Editing a minibinder against a BetI-type repressor domain

The target was a BetI-type transcriptional repressor C-terminal domain-containing protein from Kitasatospora.

Target sequence: MDHMRSWYRRRDTTLGSWLSLRTELWLYGLRDPELLPMLADRERRSRAALTQALEQGFAARSVAPPAPVEFLALVVHALGDGLSIQRVISPEDSDIDTVANAVELLMRSWSALARNPGPTDEAPRPSPGRPTAEGRTPPTEKPEKNP

Starting binder sequence: MSKLELAYRFMQRIKKYLENFDDPISKKILKKVRKILRLIKKALEDDDGDDEDEEELEEAISDLYKFLLDNGSDPDDDFIILVVEFLYKKVFRR

Backbone model:
């Protein structure tokens, strides 16, 4: 979260230029069947970093994620894009911290949901065994040891 | 617009974007982008199809790509990587 806030603060005055560049490249990719898979792959790689950050955030809060973390990363990624567009189009409706604050709100909400899951018991026939209910975080993928 | 002219246009806009930042990694990326721009401009102005010029351009793009993969983890770096991959696919068949 601090990295996201710092990134948006450093880029606030250039955000329109960045979005313009990205949107133009997206238009070329949407119109070219050879480029669209490359766009999708690059977007998945960008979301992988968000996935790792979200996994660490839930672990730091000692809660299991309330949904698959790859999906939560997709939501965060899409929210960042949408709020950035709104920041440029309607700057009076947001501030430099809007994306980071929205993501913090989501993390708090998702953590609260994880702490208070819906009703769960073993009476139902489909048999949710509580003993294996999410065990203690099976070993997850290791972070890359990149430079 | 030719593929090389498209590449020139995107690389120019990336240069202008990076000129807003002065951290060491952004400066190194900007230097490599400037070299690529000189090589693309040379290729656009001199229509000989010289194999040495194409090799030099491809090497400069590969150098930027490797630098980004080794050092970049910023969303700006991801966008530049995508542009480089586009250049490989559409210009050099990589």
């Amino acid at each position: 979260m601090d990295h996201m806030r710092s990134w948006y603060r450093r880029r606030d005055t250039t955000l329109g230029s960045w979005l313009s560049l990205r949107t133009e490249l997206w238009l070329y990719g949407l119109r070219d069947p050879e480029l669209l898979p490359m766009l999708a792959d690059r977007e998945r790689r960008s979301r992988a970093a968000l996935t790792q950050a979200l996994e660490q955030g839930f672990a730091a809060r000692s809660v299991a994620p309330p949904a698959p973390v790859e999906f939560l990363a997709l939501v965060v990624h899409a929210l960042g894009d949408g709020l950035s567009i709104q920041r440029v189009i309607s700057p009076e409706d947001s501030d430099i911290d809007t994306v980071a604050n929205a993501v913090e709100l989501l993390m708090r909400s998702w953590s609260a949901l994880a702490r208070n899951p819906g009703p769960t018991d073993e009476a139902p026939r489909p048999s949710p065994g509580r003993p294996t209910a999410e065990g203690r975080t099976p070993p997850t993928e290791k972070p890359e040891k990149n430079p | 617009m030719s593929k090389l002219e498209l590449a020139y246009r995107f690389m120019q806009r990336i240069k202008k974007y990076l000129e807003n930042f002065d951290d060491p990694i952004s400066k190194k990326i900007l230097k490599k982008v400037r070299k690529i721009l000189r090589l693309i401009k040379k290729a656009l102005e001199d229509d000989d199809g010289d194999d040495e010029d194409e090799e030099e351009l491809e090497e400069a793009i590969s150098d930027l790509y490797k630098f980004l993969l080794d050092n970049g983890s910023d969303p700006d770096d991801d966008f530049i990587i995508l542009v480089v991959e586009f250049l490989y696919k559409k210009v050099f068949r990589r």

All the structures and binding effects here came from computation, and none was measured.

The first candidate carried R13L/D78Q, and its predicted binding was better than that of the starting design. Arg13, in the binder's first helix, had touched the target's Leu21, hydrogen-bonded to its Ser20 and formed a salt bridge with its Glu24. Leucine gave up the polar links and rested against target Leu21 and Glu24, a plausible fit for a partly greasy patch. In the binder's fourth helix, Asp78 had hydrogen-bonded to target Ser46, whereas the longer, neutral glutamine bonded to target Arg42. The binder also shifted on the target, and neither edit could be credited alone. This candidate became the incumbent.

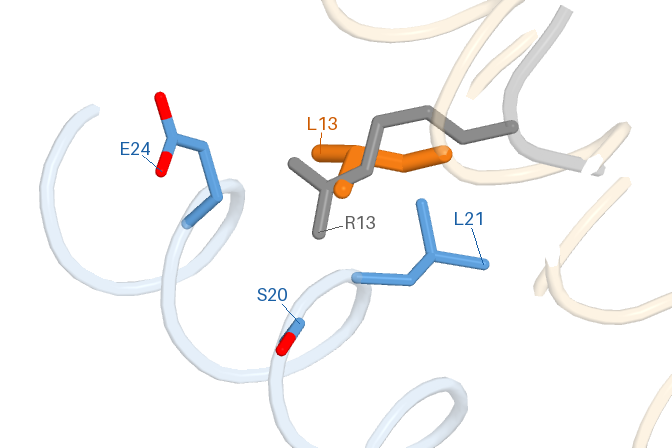
R13L beside target Ser20, Leu21 and Glu24, with the old side chain in gray, the new one in orange and the target's residues in blue. In every panel, a dashed line is a polar contact in that particular model; the description keeps to bonds found in a majority of the models.

Next came L6V/V83I, which was predicted to be affinity-neutral. The smaller valine at binder position 6 still met target Tyr28. Isoleucine at 83 kept valine's contact with target Leu25 and extended to target Leu21. Both sites seemed to tolerate a modest change in hydrophobic size, and the incumbent stayed.

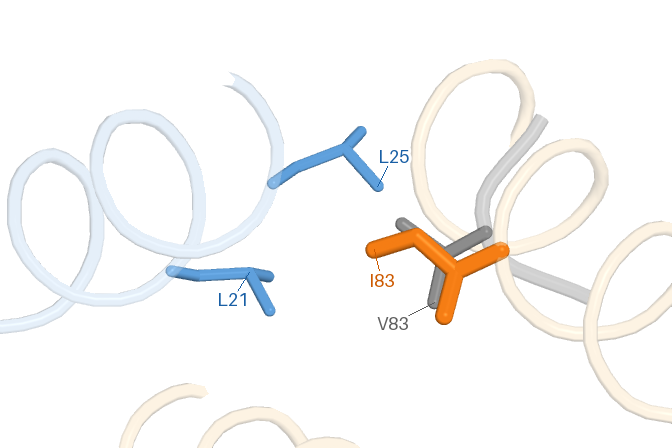
V83I with target Leu21 and Leu25.

The computed effect of D76R/V91A was a reduction in binding. The binder's Asp76 had formed a salt bridge with target Arg11 while lying against target Trp7 and Trp18. Arginine kept the tryptophan contacts and added a hydrogen bond to target Thr14, but it put a positive charge close to Arg11. Binder position 91 had no steady contact in either form, so repulsion was the likelier explanation. Both edits were dropped.

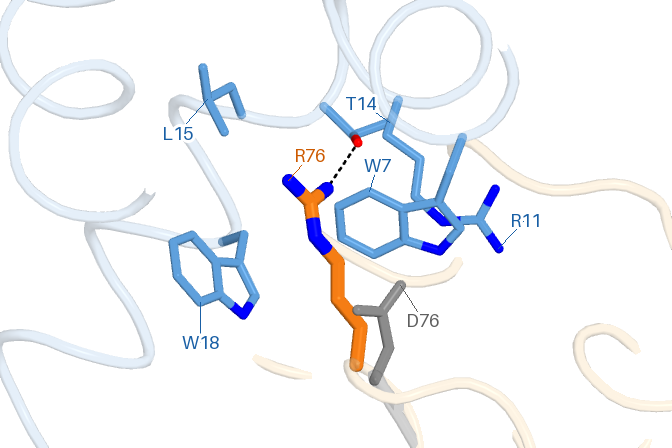
D76R among target Trp7, Arg11, Thr14, Leu15 and Trp18.

With D74E/E85L/K90M, predicted binding was on par with the incumbent's. Asp74, in a binder loop, had paired with target Arg11, while glutamate only grazed that region. Leucine at binder position 85 settled against target Met38, which glutamate had hardly reached. Methionine at 90 lost lysine's salt bridge to target Asp32. Either the new hydrophobic contact offset the lost charge pairs or none of them mattered much. The incumbent was kept.

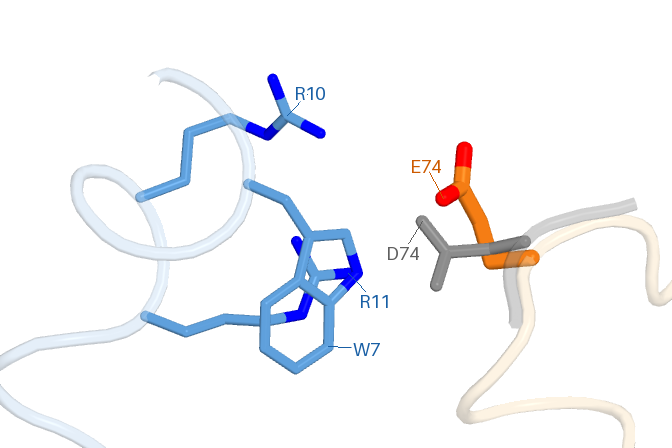
D74E near target Trp7, Arg10 and Arg11.

F10K/K90Y was predicted to reduce affinity sharply. The binder's Phe10 had lain against target Glu24 and Leu25, and its Lys90 had paired with target Asp32. The variant could not be placed on the target with confidence, so there were no new contacts to read. Since losing Lys90 had just been tolerated, I would suspect the exchange of a hydrophobic ring for a charge at position 10, though the tyrosine may have contributed. The candidate was discarded.

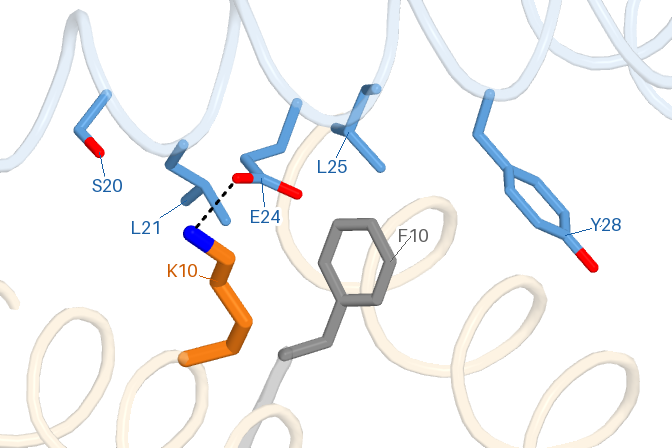
F10K with target Ser20, Leu21, Glu24, Leu25 and Tyr28.

For Y17L/D76P/F79Y, the predicted effect was neutral. Leucine at binder position 17 stayed against target Ser17 and Trp18, but lost tyrosine's contact with target Thr14 and its hydrogen bond to target Arg11. Proline at 76 touched Arg11 without a salt bridge. Tyrosine at 79 kept much of phenylalanine's packing, traded target Leu21 for Arg42, and hydrogen-bonded to target Glu43. Nothing was carried forward, but the result suggested that an uncharged residue at 76 was easier to accommodate than a positive one.

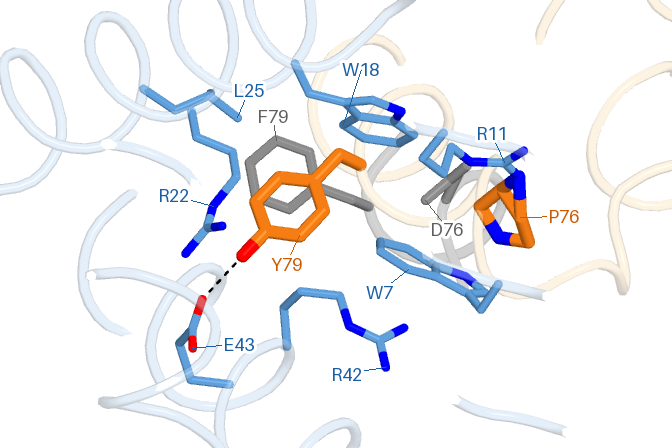
F79Y and D76P with target Trp7, Arg11, Trp18, Arg22, Leu25, Arg42 and Glu43.

After I14L/K89A, modelled binding was again level with the incumbent's. The binder's Ile14 had packed against target Leu21, which leucine only brushed. Alanine at 89 still touched target Met38, as lysine had, so the long charged side chain appeared dispensable. The incumbent held.

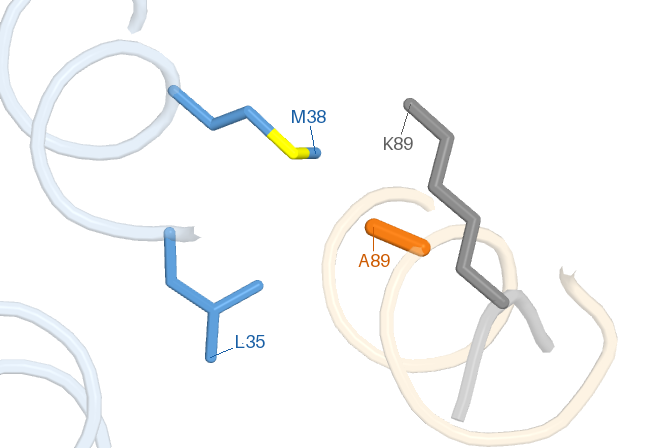
K89A beside target Leu35 and Met38.

The pair Q78W/K90M was affinity-reducing in the prediction. The binder's Gln78 had hydrogen-bonded to target Arg42. Tryptophan lay against target Arg45 and Ser46 instead, and the binder moved on the target. Methionine at 90 again lost the bridge to target Asp32, but that edit had already appeared in a neutral candidate. The bulky ring was therefore the stronger suspect, and neither edit was kept.

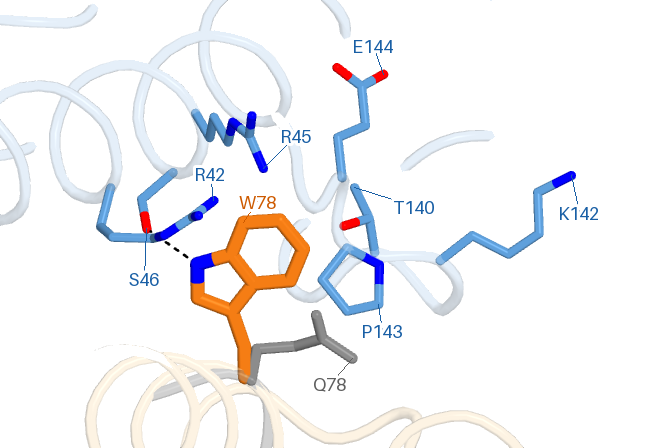
Q78W near target Arg42, Arg45 and Ser46, with the old binder laid onto the new pose.

The predicted effect of F10V/I81Y was a large reduction in binding. Valine at binder position 10 kept the contact with target Leu25 but no longer reached target Glu24. The binder's Ile81 had scarcely touched target Arg42, and tyrosine found no steady partner. Elsewhere, the binder's Tyr17 lost its hydrogen bond to target Arg11. Taken with the lysine variant, this suggested that position 10 needed size as well as hydrophobicity, although neither edit there was tested alone. The incumbent remained.

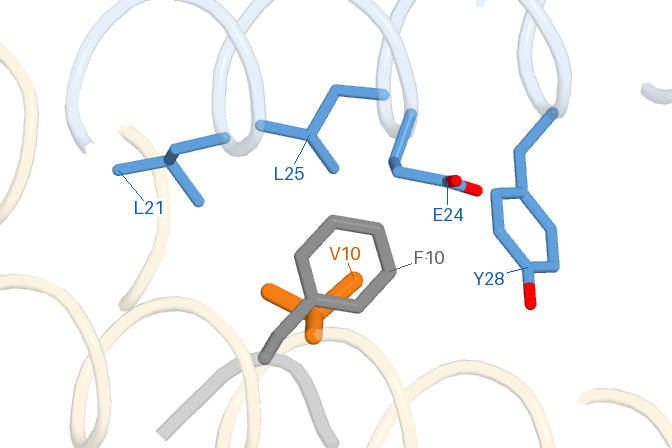
F10V with target Leu21, Glu24, Leu25 and Tyr28.

With Y17K/L82E, predicted binding was far worse than the incumbent's. The binder's Tyr17 had covered target Thr14, Ser17 and Trp18 and bonded to target Arg11. Its Leu82 had nestled among target Leu25, Met38, Leu39 and Arg42. No reliable arrangement of the complex emerged, so the explanation is an inference: glutamate would bring a charge into a mostly hydrophobic patch, and lysine could bring a positive one near Arg11. Either might have been enough, and both were set aside.

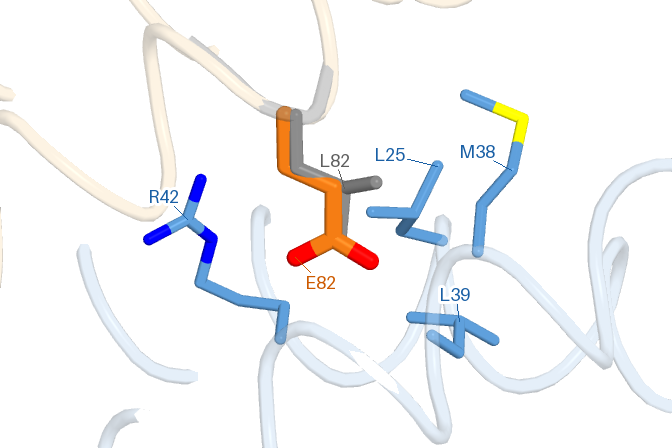
L82E among target Leu25, Met38, Leu39 and Arg42, with the variant laid onto the earlier design's pose.

The combination N20H/L39F/F79T was predicted to enhance affinity. Histidine at binder position 20 touched target Thr14, as asparagine had. Position 39, in the binder's second helix, had no steady target contact before or after. The binder's Phe79 had spread across target Trp18, Leu21, Arg22 and Leu25, while threonine met only Leu21. Farther along the fourth helix, the binder's Phe86 gained contact with target Gly29, and its Lys89 and Lys90 with target Leu35. A smaller side chain may have let that helix settle differently, but the contacts did not clearly explain the gain. All three edits passed into the new incumbent.

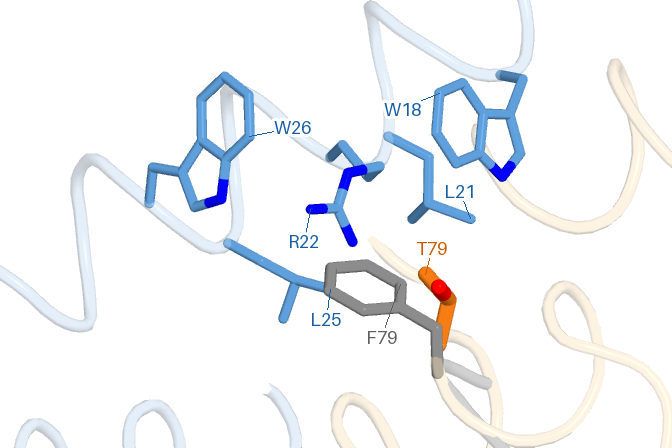
F79T with target Trp18, Leu21, Arg22, Leu25 and Trp26.

Judged against this incumbent, D76R/R93Q reduced predicted binding. The binder's Asp76 had been paired with target Arg11, and arginine now made no steady contact at all. Binder Arg93, in a loop, had only skimmed target Glu34, and glutamine lost even that. The charge reversal at 76 again looked the likelier cause, and the edits were dropped.

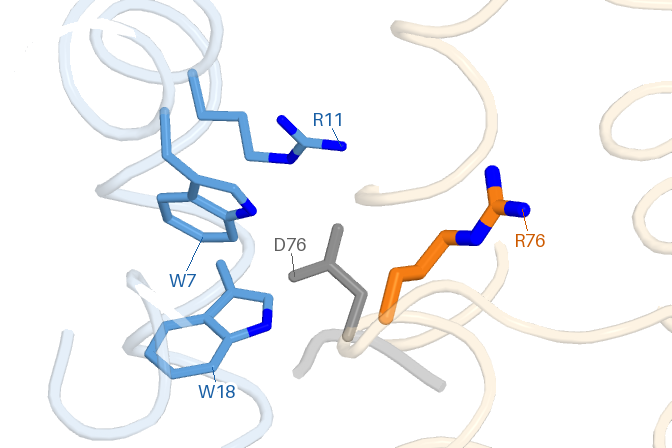
D76R near target Trp7, Arg11 and Trp18.

After L6V/P75D, computed binding was better than the incumbent's. Valine at binder position 6 kept leucine's contact with target Tyr28. The binder's Pro75 had rested on target Trp7, whereas aspartate formed a salt bridge with target Arg42 and a hydrogen bond to target Ser46. The binder shifted, its His20 gained a hydrogen bond to target Ser17, and its Gln78 now packed against Arg42 instead of bonding to it. Because L6V had appeared in a neutral candidate, the new acid was the more plausible source of the gain, though it was never tested alone. This candidate became the incumbent.

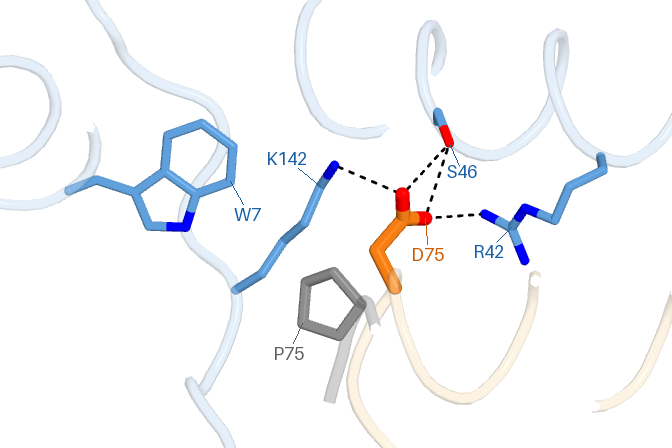
P75D with target Trp7, Arg42, Ser46 and Lys142.

H20F/D76K/Q78E was predicted to be strongly affinity-reducing. Phenylalanine at binder position 20 touched target Thr14 and Ser17 but could not make histidine's hydrogen bond. Lysine at 76 lost aspartate's bridge to target Arg11 and its contact with target Trp18. Glutamate at 78 barely reached target Arg42, despite their opposite charges. The binder's Asp75 also lost its links to target Arg42 and Ser46. The blame could not be divided among the edits, and the incumbent stayed.

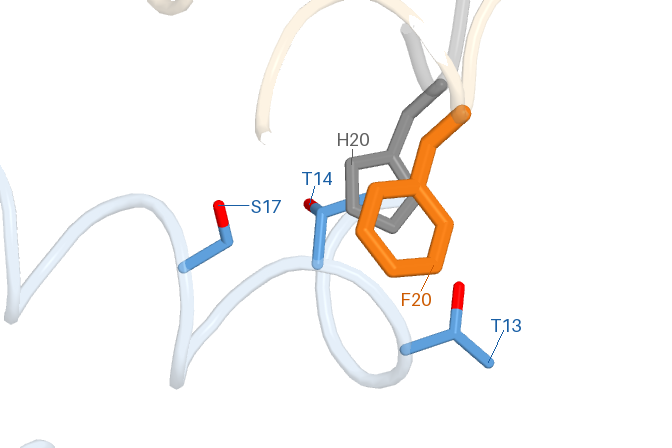
H20F beside target Thr13, Thr14 and Ser17.

The computed effect of R34F/D76R was a large reduction in binding. Binder position 34, in the second helix, had no steady target contact with either side chain. Arginine at 76 only grazed target Arg11, where aspartate had formed a salt bridge, and it no longer touched target Trp18. The binder's Asp75 again lost its bridge to target Arg42, and a new one from binder Glu85 evidently did not compensate. This fitted the other positive substitutions at 76, though an indirect effect of R34F remained possible. Neither edit was kept.

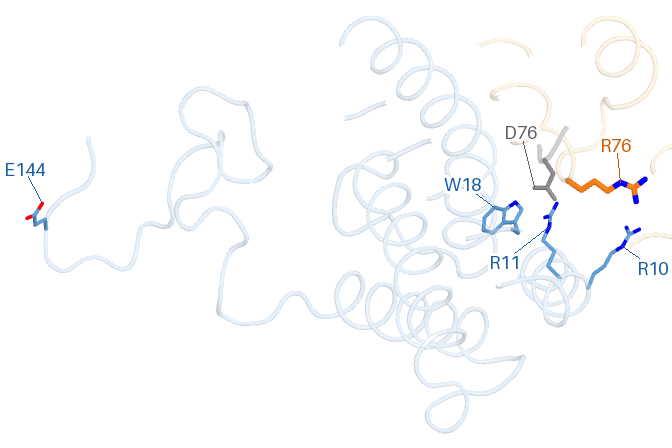
D76R with target Arg10, Arg11, Trp18 and Glu144.

The best design overall was thus the incumbent carrying L6V/R13L/N20H/L39F/P75D/D78Q/F79T. Its predicted binding was far better than that of the starting design, and its interface was modelled with confidence.

Final binder sequence: MSKLEVAYRFMQLIKKYLEHFDDPISKKILKKVRKILRFIKKALEDDDGDDEDEEELEEAISDLYKFLLDNGSDDDDQTIILVVEFLYKKVFRR

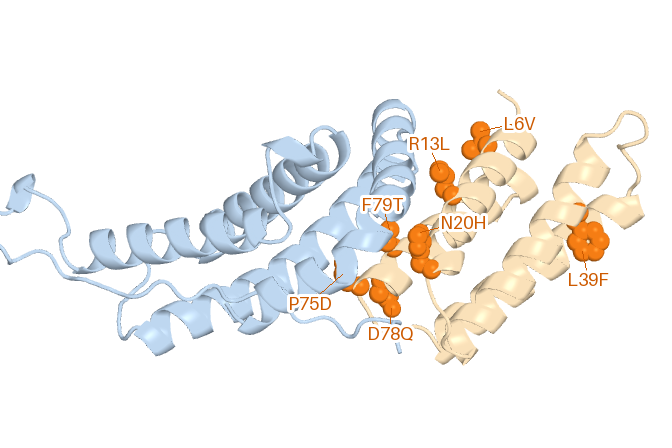
The whole final complex, with the target in pale blue, the binder in pale orange and the side chains that differ from the start as orange spheres.

So what did this target want? The predictions favored a hydrophobic center, supplied by the binder's first and fourth helices, over the target's Leu21, Leu25, Tyr28, Leu35 and Met38. On the binder, that meant a large ring at position 10, leucine at 13 and 82, and aliphatic residues at 6, 14 and 83, with Phe86 retained but never varied. Binder position 17 accepted tyrosine or leucine against target Trp18, and histidine at 20 offered a hydrogen bond to target Ser17. Threonine sufficed at binder position 79, while the lysines at 89 and 90 seemed replaceable.

Beside that center, the predictions favored aspartates at binder positions 75 and 76, facing target Arg42 and Arg11 respectively, with glutamine at 78. The most consistent warning was against a positive charge at 76, which lowered predicted binding in every candidate that carried one. More tentatively, since edits always came in combination, the predictions argued against shrinking or charging binder position 10, putting lysine at 17 or an acid at 82, and placing a bulky ring at 78.